Engineer: The target is a DUF664 domain-containing protein from Actinomycetes, with this sequence: MGVAEGDRGGFLGVGELIALARTAPEPRLVPDKRGVVHTAASNAAWCPAILARGDTLDDLWRFCVLQTLDDYASTLRWGGAQEAARVFAEEPAPTGAQQVDAALAALAEHLAERDGWEAPAWAGDPARTTTWYPDLLEMDRHEATHHGPKAFRRHGVFITHRALGRA

The starting minibinder is: LKEREPLDPGMTKEDLIEVVRRNYPEEYPYLTPQNLEDVAKIMRILMARGYSSFQIHFQVEGVIREFARQALARAA

Backbone model:
Amino acid sequence: MGVAEGDRGGFLGVGELIALARTAPEPRLVPDKRGVVHTAASNAAWCPAILARGDTLDDLWRFCVLQTLDDYASTLRWGGAQEAARVFAEEPAPTGAQQVDAALAALAEHLAERDGWEAPAWAGDPARTTTWYPDLLEMDRHEATHHGPKAFRRHGVFITHRALGRA
Amino acid sequence: LKEREPLDPGMTKEDLIEVVRRNYPEEYPYLTPQNLEDVAKIMRILMARGYSSFQIHFQVEGVIREFARQALARAA
Repeated sequence: MGVAEGDRGGFLGVGELIALARTAPEPRLVPDKRGVVHTAASNAAWCPAILARGDTLDDLWRFCVLQTLDDYASTLRWGGAQEAARVFAEEPAPTGAQQVDAALAALAEHLAERDGWEAPAWAGDPARTTTWYPDLLEMDRHEATHHGPKAFRRHGVFITHRALGRA
Repeated sequence: LKEREPLDPGMTKEDLIEVVRRNYPEEYPYLTPQNLEDVAKIMRILMARGYSSFQIHFQVEGVIREFARQALARAA
């Protein structure tokens, strides 16, 4: 039985992970364990480590921004819109990339508008703006610039509506 | 950069080994049965600690690559 409920899970290196495999007991997993554990703030906290490892802004789009969208969607399925809004309640710490900071604010505003809750004040911070075309094919840049989701365009993040789908 | 398959707490060790095969095909042929057991156990430990599927994959890919690198070094 895992006893570290509430351990938010920092980054573990290769050696630490191997040591865990060799020394820790086999965990017992609960298939239906739920709660708002993964948030915009918790995902943002991983970004400095991701950048330090040499990964790119497009990696952060996938591993932070889209991850937060997935965490929101999961919470929405289990707890409804009020519970899902808590995914964005805590202001994320700076990620080390203004582009990602802006994208997290844009995501919060987009989902709040879509699903009928009030975006947190931090999502409206004018400092959370940029000019960024995350993970975007050259052929899609015109569409992203002119027809992408309004909340993202307000923050200077240019994507197509398809980018917020799975994949 | 490839989107990795989501992980589920209900997956057995064998299911997780199959996830490794599907998501790390370049490394998989070099992984010993013990390597695969270790990776599957790491995935389960991280799930129990509340890590997301992306966070788990982000961390275990380093382990998988290290195991494959070790196998290639022994073959040289």

How does it sit on the target?

Analyst: Every structure and binding effect here is a computer prediction, not a measurement. On binder helix 2, I42, I45 and L46 cover a hydrophobic patch around target L17, L20 and A21. In the following loop, Y51 rests against target G9, G10 and W46. On helix 3, Q55, F58 and Q59 gather around that same tryptophan, while V63, E66 and F67 lie along target V14, L17 and I18.

Engineer: Is K41→L + Y51→A likely to harm binding?

Analyst: Yes, it is predicted to be harmful. Binder K41 hydrogen-bonds to the backbone of target A21 and A24, and binder Y51 to that of target G10. Neither new side chain can do this, and alanine also gives up the ring beside target W46. The mutant has no reliable pose, and either loss could be responsible. The start remains the working design.

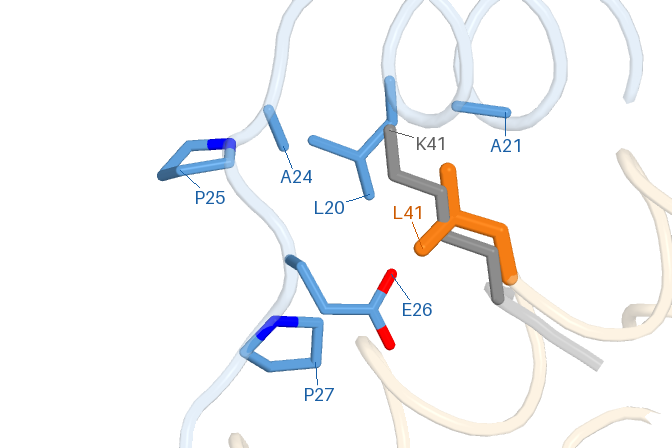
K41→L is shown near target A21, A24 and E26, with the old side chain gray, the new one orange and target residues blue. Each close-up shows one of several predicted models, with close polar atoms joined by dashes; the text counts only contacts that most of the models share.

Engineer: Should D38→E bind worse than the working design?

Analyst: No, it is predicted to bind about the same. On helix 2, binder D38 touches target A21. The longer glutamate keeps that contact and reaches target R22 for a salt bridge. That brings no clear gain, perhaps because water competes for both charges, and the mutation is not kept.

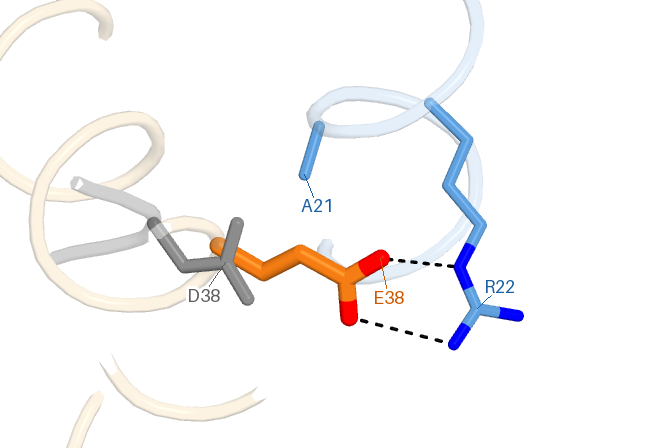
D38→E is shown beside target A21 and R22.

Engineer: Would I regret ordering M47→Q + Y51→Q?

Analyst: Probably, as predicted binding gets worse. Binder M47 leans on target L29, and binder Y51 on target W46 and the nearby glycines. Glutamine can form hydrogen bonds, but is presumably a poor substitute for their nonpolar surfaces. With no dependable pose, I can't separate the two effects.

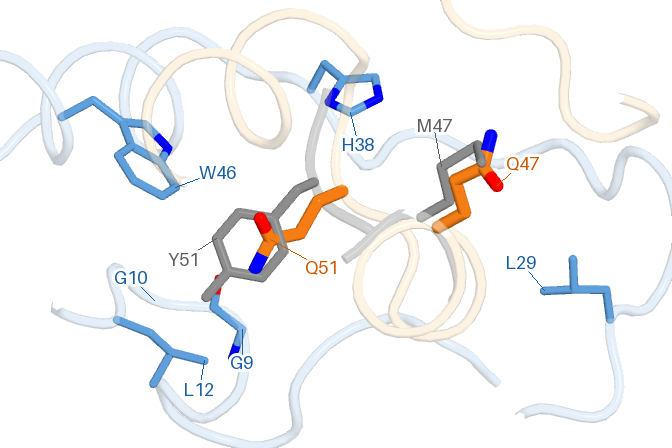
Y51→Q + M47→Q is shown with target G9, G10, L29 and W46.

Engineer: Does L1→Y + Q55→Y + Q59→Y still hold onto the target as well?

Analyst: No, it is expected to hold less well, and its placement is uncertain. Binder L1 only grazes target D59, but both glutamines contact target W46, and binder Q59 hydrogen-bonds to the backbone of target L12. Two bulky rings a helical turn apart may crowd that spot.

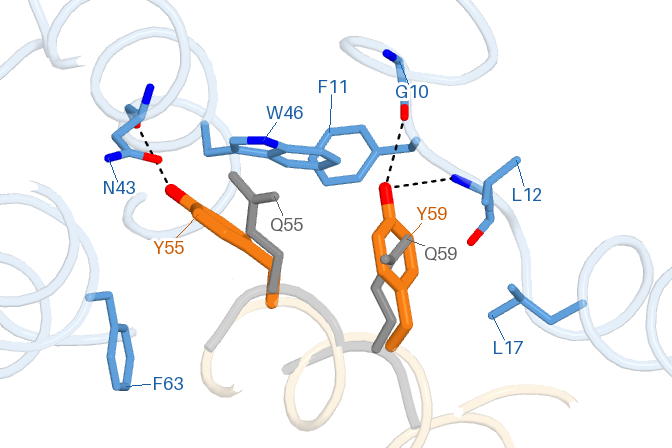
Q59→Y + Q55→Y is shown around target F11, L12 and W46.

Engineer: Is I42→L + F58→W + E61→V likely to hurt?

Analyst: Yes, predicted binding weakens. Binder I42 sits against target L17 and A21, binder F58 among target F11, W46, I50 and R53, and binder E61 forms a salt bridge with that arginine. Valine removes the charge, tryptophan may be too large, and leucine branches differently. No trustworthy pose emerges to show which matters.

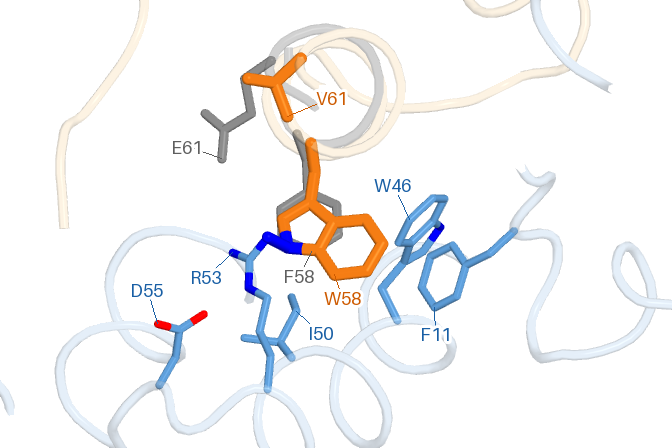
F58→W + E61→V is shown with target F11, W46, I50 and R53.

Engineer: In deciding what to keep, should I expect G62→P to bind worse?

Analyst: No, the prediction is about level. Binder G62, in helix 3, scarcely reaches target V14, whereas proline's ring rests against it. Proline often strains a helix, which might offset the added contact. The working design stays as it is.

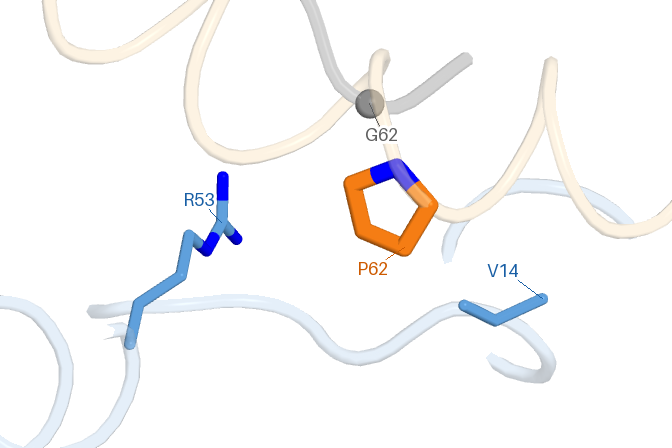
G62→P is shown with target V14 and R53.

Engineer: Is L46→Y + Q59→M an order I'd regret?

Analyst: No, it improves predicted binding, and both mutations enter the working design. Binder Y46 keeps leucine's contact with target L17 and adds a hydrogen bond to the backbone of target G10. Binder M59 gives up glutamine's bond to target L12 but lies against target F11, L17 and W46, a greasy setting that plausibly suits methionine. Elsewhere, binder D38 gains a salt bridge with target R22, while binder R44 and M47 lose touch with target L29. Neither mutation can take sole credit.

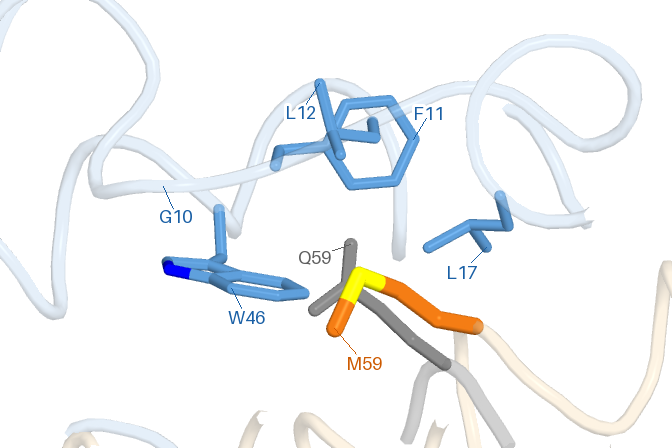
Q59→M is shown among target F11, L12, L17 and W46.

Engineer: Does Y51→L + E66→I hold on as well as this new working design?

Analyst: No, its computed hold is far weaker, with no settled pose. Binder Y51 contacts target G10, H38 and W46 in the working design, and binder E66 touches target V14. Every replacement of Y51 so far accompanies a loss, suggesting that its aromatic side chain matters, though each comes with a second mutation.

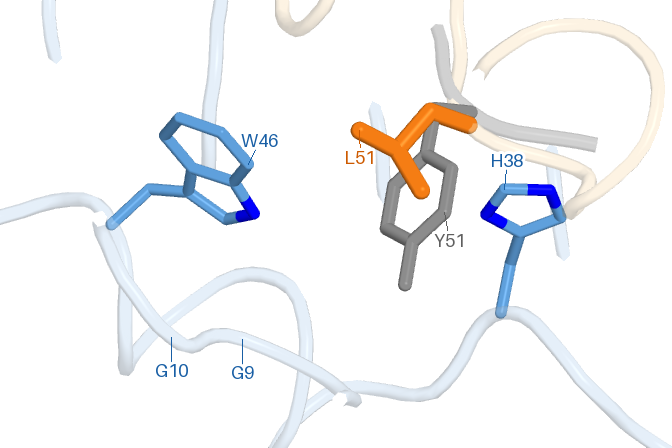
Y51→L is shown with target G9, G10, H38 and W46.

Engineer: Is I42→D + F58→D likely to be harmful?

Analyst: Yes, the predicted loss is large. Binder I42 covers target L17 and A21, while binder F58 nestles among target F11, W46, A49, I50 and R53. The mutant can't be placed reliably, but burying a carboxylate against either mostly nonpolar patch would likely strip away its water with little in return.

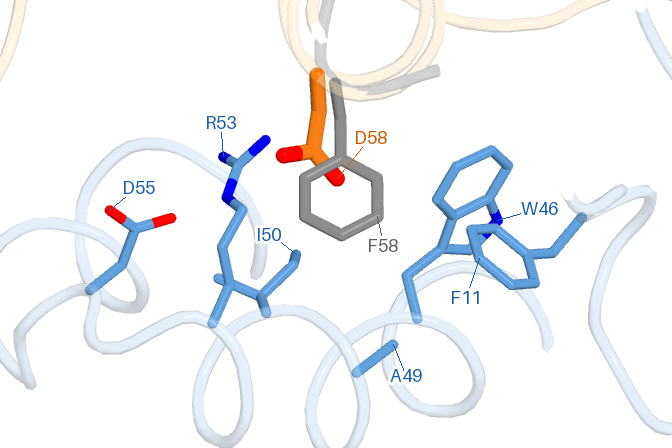
F58→D is overlaid on the earlier design's pose, near target W46, A49, I50 and R53.

Engineer: Should L1→M bind worse than the working design?

Analyst: No, it is predicted to bind better, so it is carried forward. At the binder's N-terminus, leucine only brushes target D59. Methionine settles against both target D59 and F63, probably because its longer, flexible side chain can reach the aromatic ring.

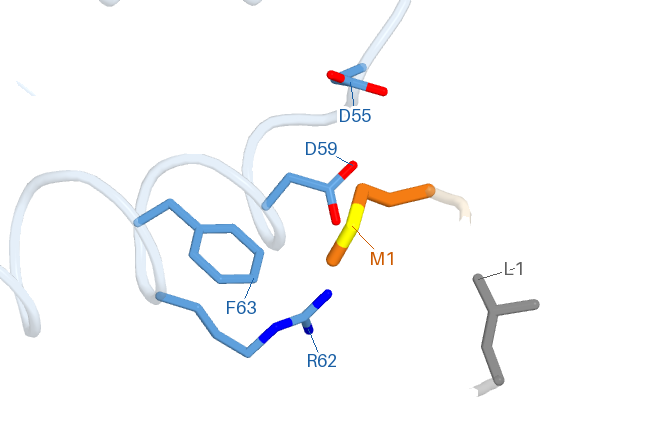
L1→M is shown near target D59 and F63, with the old binder overlaid on the new pose.

Engineer: Would I regret ordering D38→K + K41→N + V63→M?

Analyst: Probably, since modelled binding gets much worse and the pose is unresolved. Binder D38 pairs with target R22, which lysine would tend to repel. Asparagine may be too short for the bonds binder K41 makes to the target backbone, and methionine may crowd the place binder V63 occupies against target V14 and L17. Any of these could contribute.

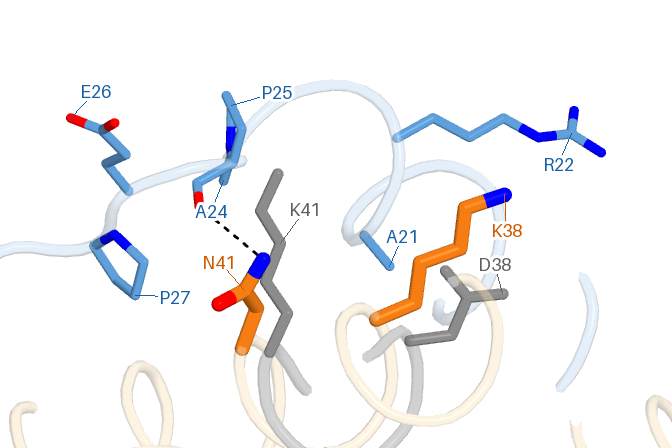
K41→N + D38→K is shown with target A21, R22 and A24.

Engineer: On the present working design, does D38→E hold on as well?

Analyst: No, here it is predicted to hold less well. Binder D38 already touches target A21 and forms the salt bridge with target R22. Glutamate keeps both and adds some packing against the arginine, so the contacts don't explain the loss. A mutation that is neutral in one design need not be neutral in another.

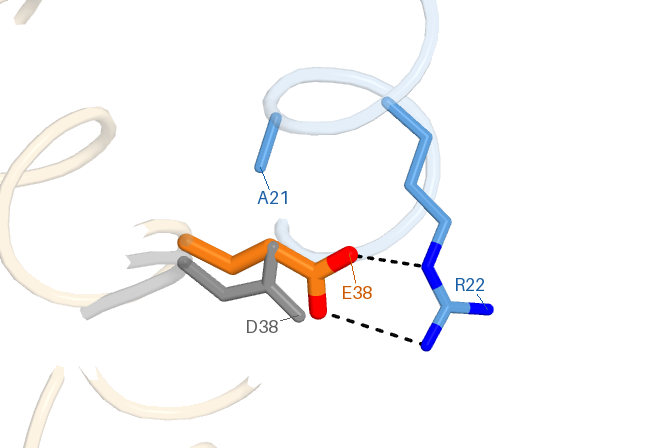
D38→E is shown next to target A21 and R22.

Engineer: Is D38→E + S52→L + G62→P likely to damage binding?

Analyst: No, it is predicted to help, and all three join the working design. Binder E38 keeps the salt bridge with target R22. In the binder's loop, S52 hardly meets target Q67, whereas leucine lies against target H38 and Q67. Binder P62 contacts target V14 and R53. Binder M1 also gains contacts with target I50 and D55, although binder Y46 loses its bond to target G10. Given the earlier results for the other two mutations, leucine is a tempting explanation, but it is not tested alone and the combination may matter.

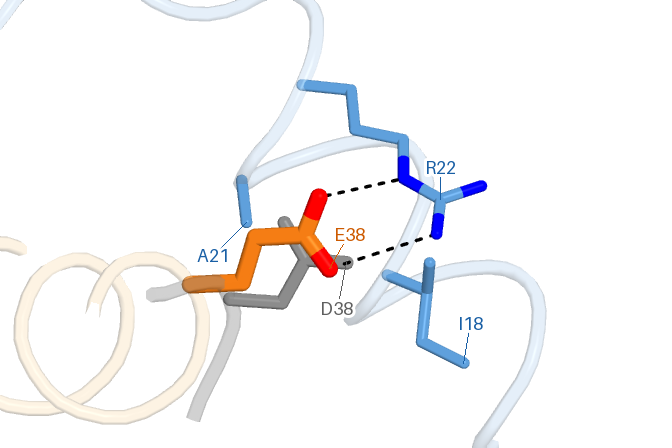
D38→E is shown with target I18, A21 and R22.

Engineer: Should the R49→W mutant bind worse than that?

Analyst: No, computed binding is about the same, and arginine stays. At the end of helix 2, binder R49 bonds to target V36 backbone to backbone, which tryptophan does too. The ring adds contact with target L20, while binder Y46 loses its own contact there and regains its bond to target G10. These changes may cancel out.

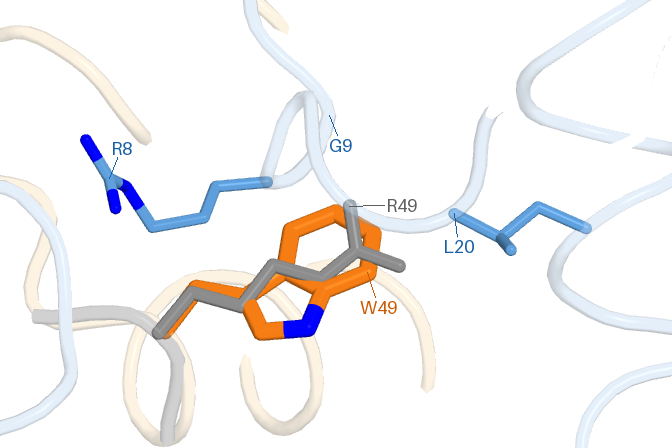
R49→W is shown near target R8, G9 and L20.

Engineer: Is E3→N + Y46→A + F58→Y something I'd regret ordering?

Analyst: Probably, because predicted binding falls sharply and no convincing pose remains. Asparagine lacks the charge for binder E3's salt bridge with target R62, and alanine can't cover target L17 and L20 as binder Y46 does. Tyrosine adds a polar group to binder F58's snug site. The blame can't be divided from this mutant.

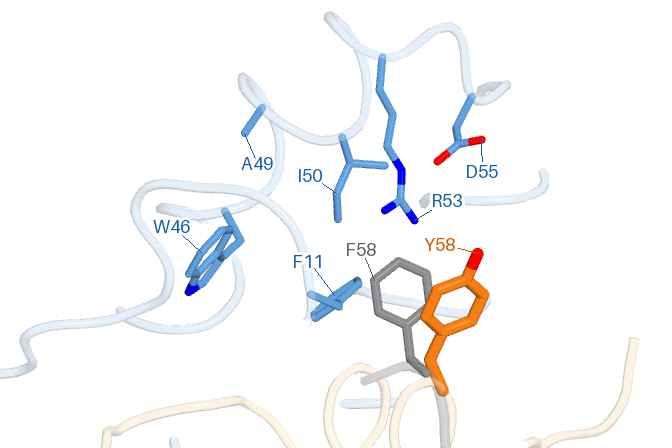
F58→Y is shown among target F11, W46, I50 and R53.

Engineer: Does F58→Y alone hold on as well as the working design?

Analyst: No, it is expected to hold less well. The new hydroxyl hydrogen-bonds to target D55 and the backbone of target I50, but the ring loses contact with target A49, and binder M1 loses target I50. The extra bonds apparently don't repay the disturbed packing and the cost of taking a hydroxyl out of water.

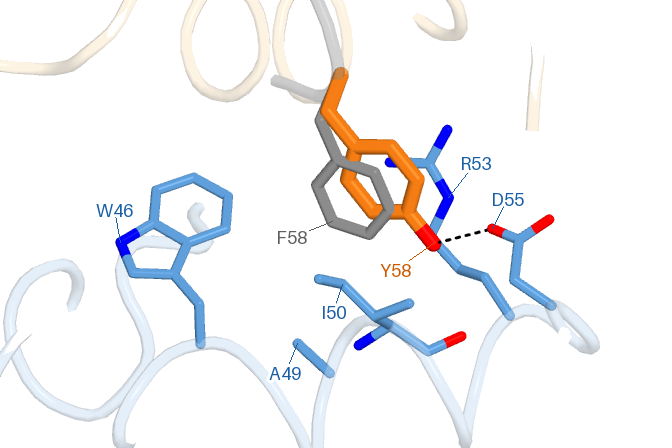
F58→Y is shown with target A49, I50, R53 and D55.

Engineer: Is E38→W likely to be harmful?

Analyst: Yes, the prediction is weaker binding. Tryptophan keeps binder E38's contact with target A21 and reaches target I18, but gives up the salt bridge with target R22. The charge pair seems to be worth more here than added hydrophobic surface.

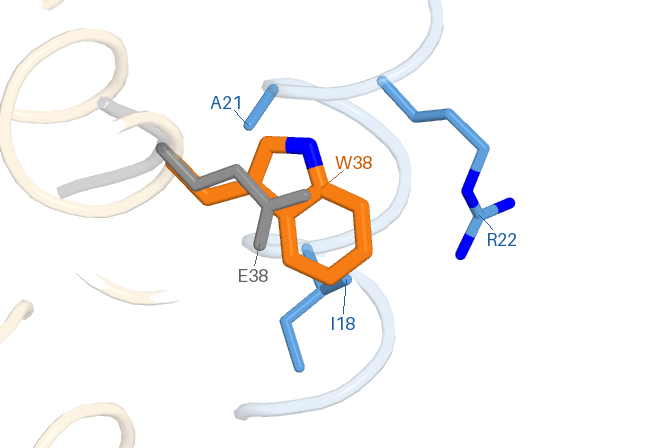
E38→W is shown beside target I18, A21 and R22.

Engineer: Should L52→S + Q55→E + P62→G bind worse than the working design?

Analyst: Yes, far worse by prediction, with no clear pose. The two reversions remove the bulk that binder L52 sets against target H38 and Q67, and that binder P62 sets against target V14 and R53. Glutamate also brings a charge to where binder Q55 meets target W46, so the reversions may not be the whole cause.

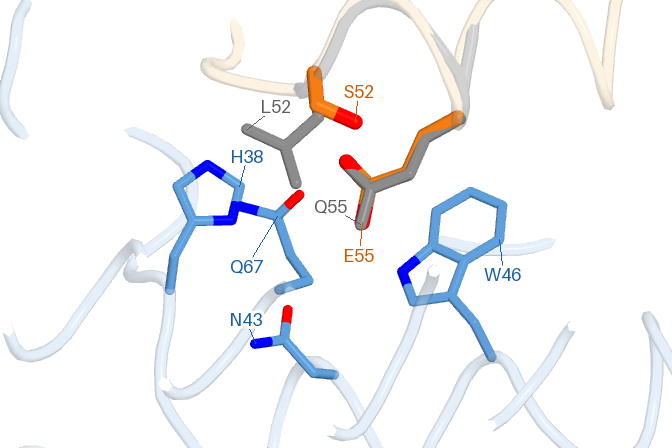
Q55→E + L52→S is overlaid on the earlier design's pose, near target H38, W46 and Q67.

Engineer: Which design comes out best overall?

Analyst: The one carrying L1→M + D38→E + L46→Y + S52→L + Q59→M + G62→P. It is predicted to bind far better than the start, and its interface is modelled with confidence. Its sequence is: MKEREPLDPGMTKEDLIEVVRRNYPEEYPYLTPQNLEEVAKIMRIYMARGYLSFQIHFMVEPVIREFARQALARAA

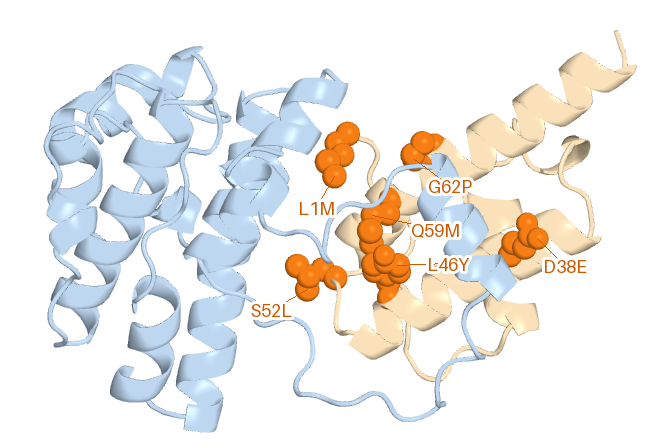
The whole final complex is shown with the target pale blue, the binder pale orange and the side chains that differ from the start as orange spheres.

Engineer: So what does this target want from a binder?

Analyst: The predictions favor well-fitted, largely nonpolar cover over two patches. Binder I42, I45, Y46, P62 and V63 cover the stretch from target V14 to A21. Around target W46, the favored binder residues are an aromatic Y51, an uncharged Q55, a flexible M59, and phenylalanine at 58, where even an added hydroxyl costs predicted binding. Binder M1 and L52 extend the interface to target F63, H38 and Q67.

For polar contacts, they favor a long hydrogen-bond donor like binder K41, and an acid at binder 38 facing target R22, with the better length depending on the rest of the design. They argue against putting charges on the hydrophobic patches, shrinking binder Y46 or Y51, and crowding target W46 with larger rings, though much of that evidence comes from combined mutations.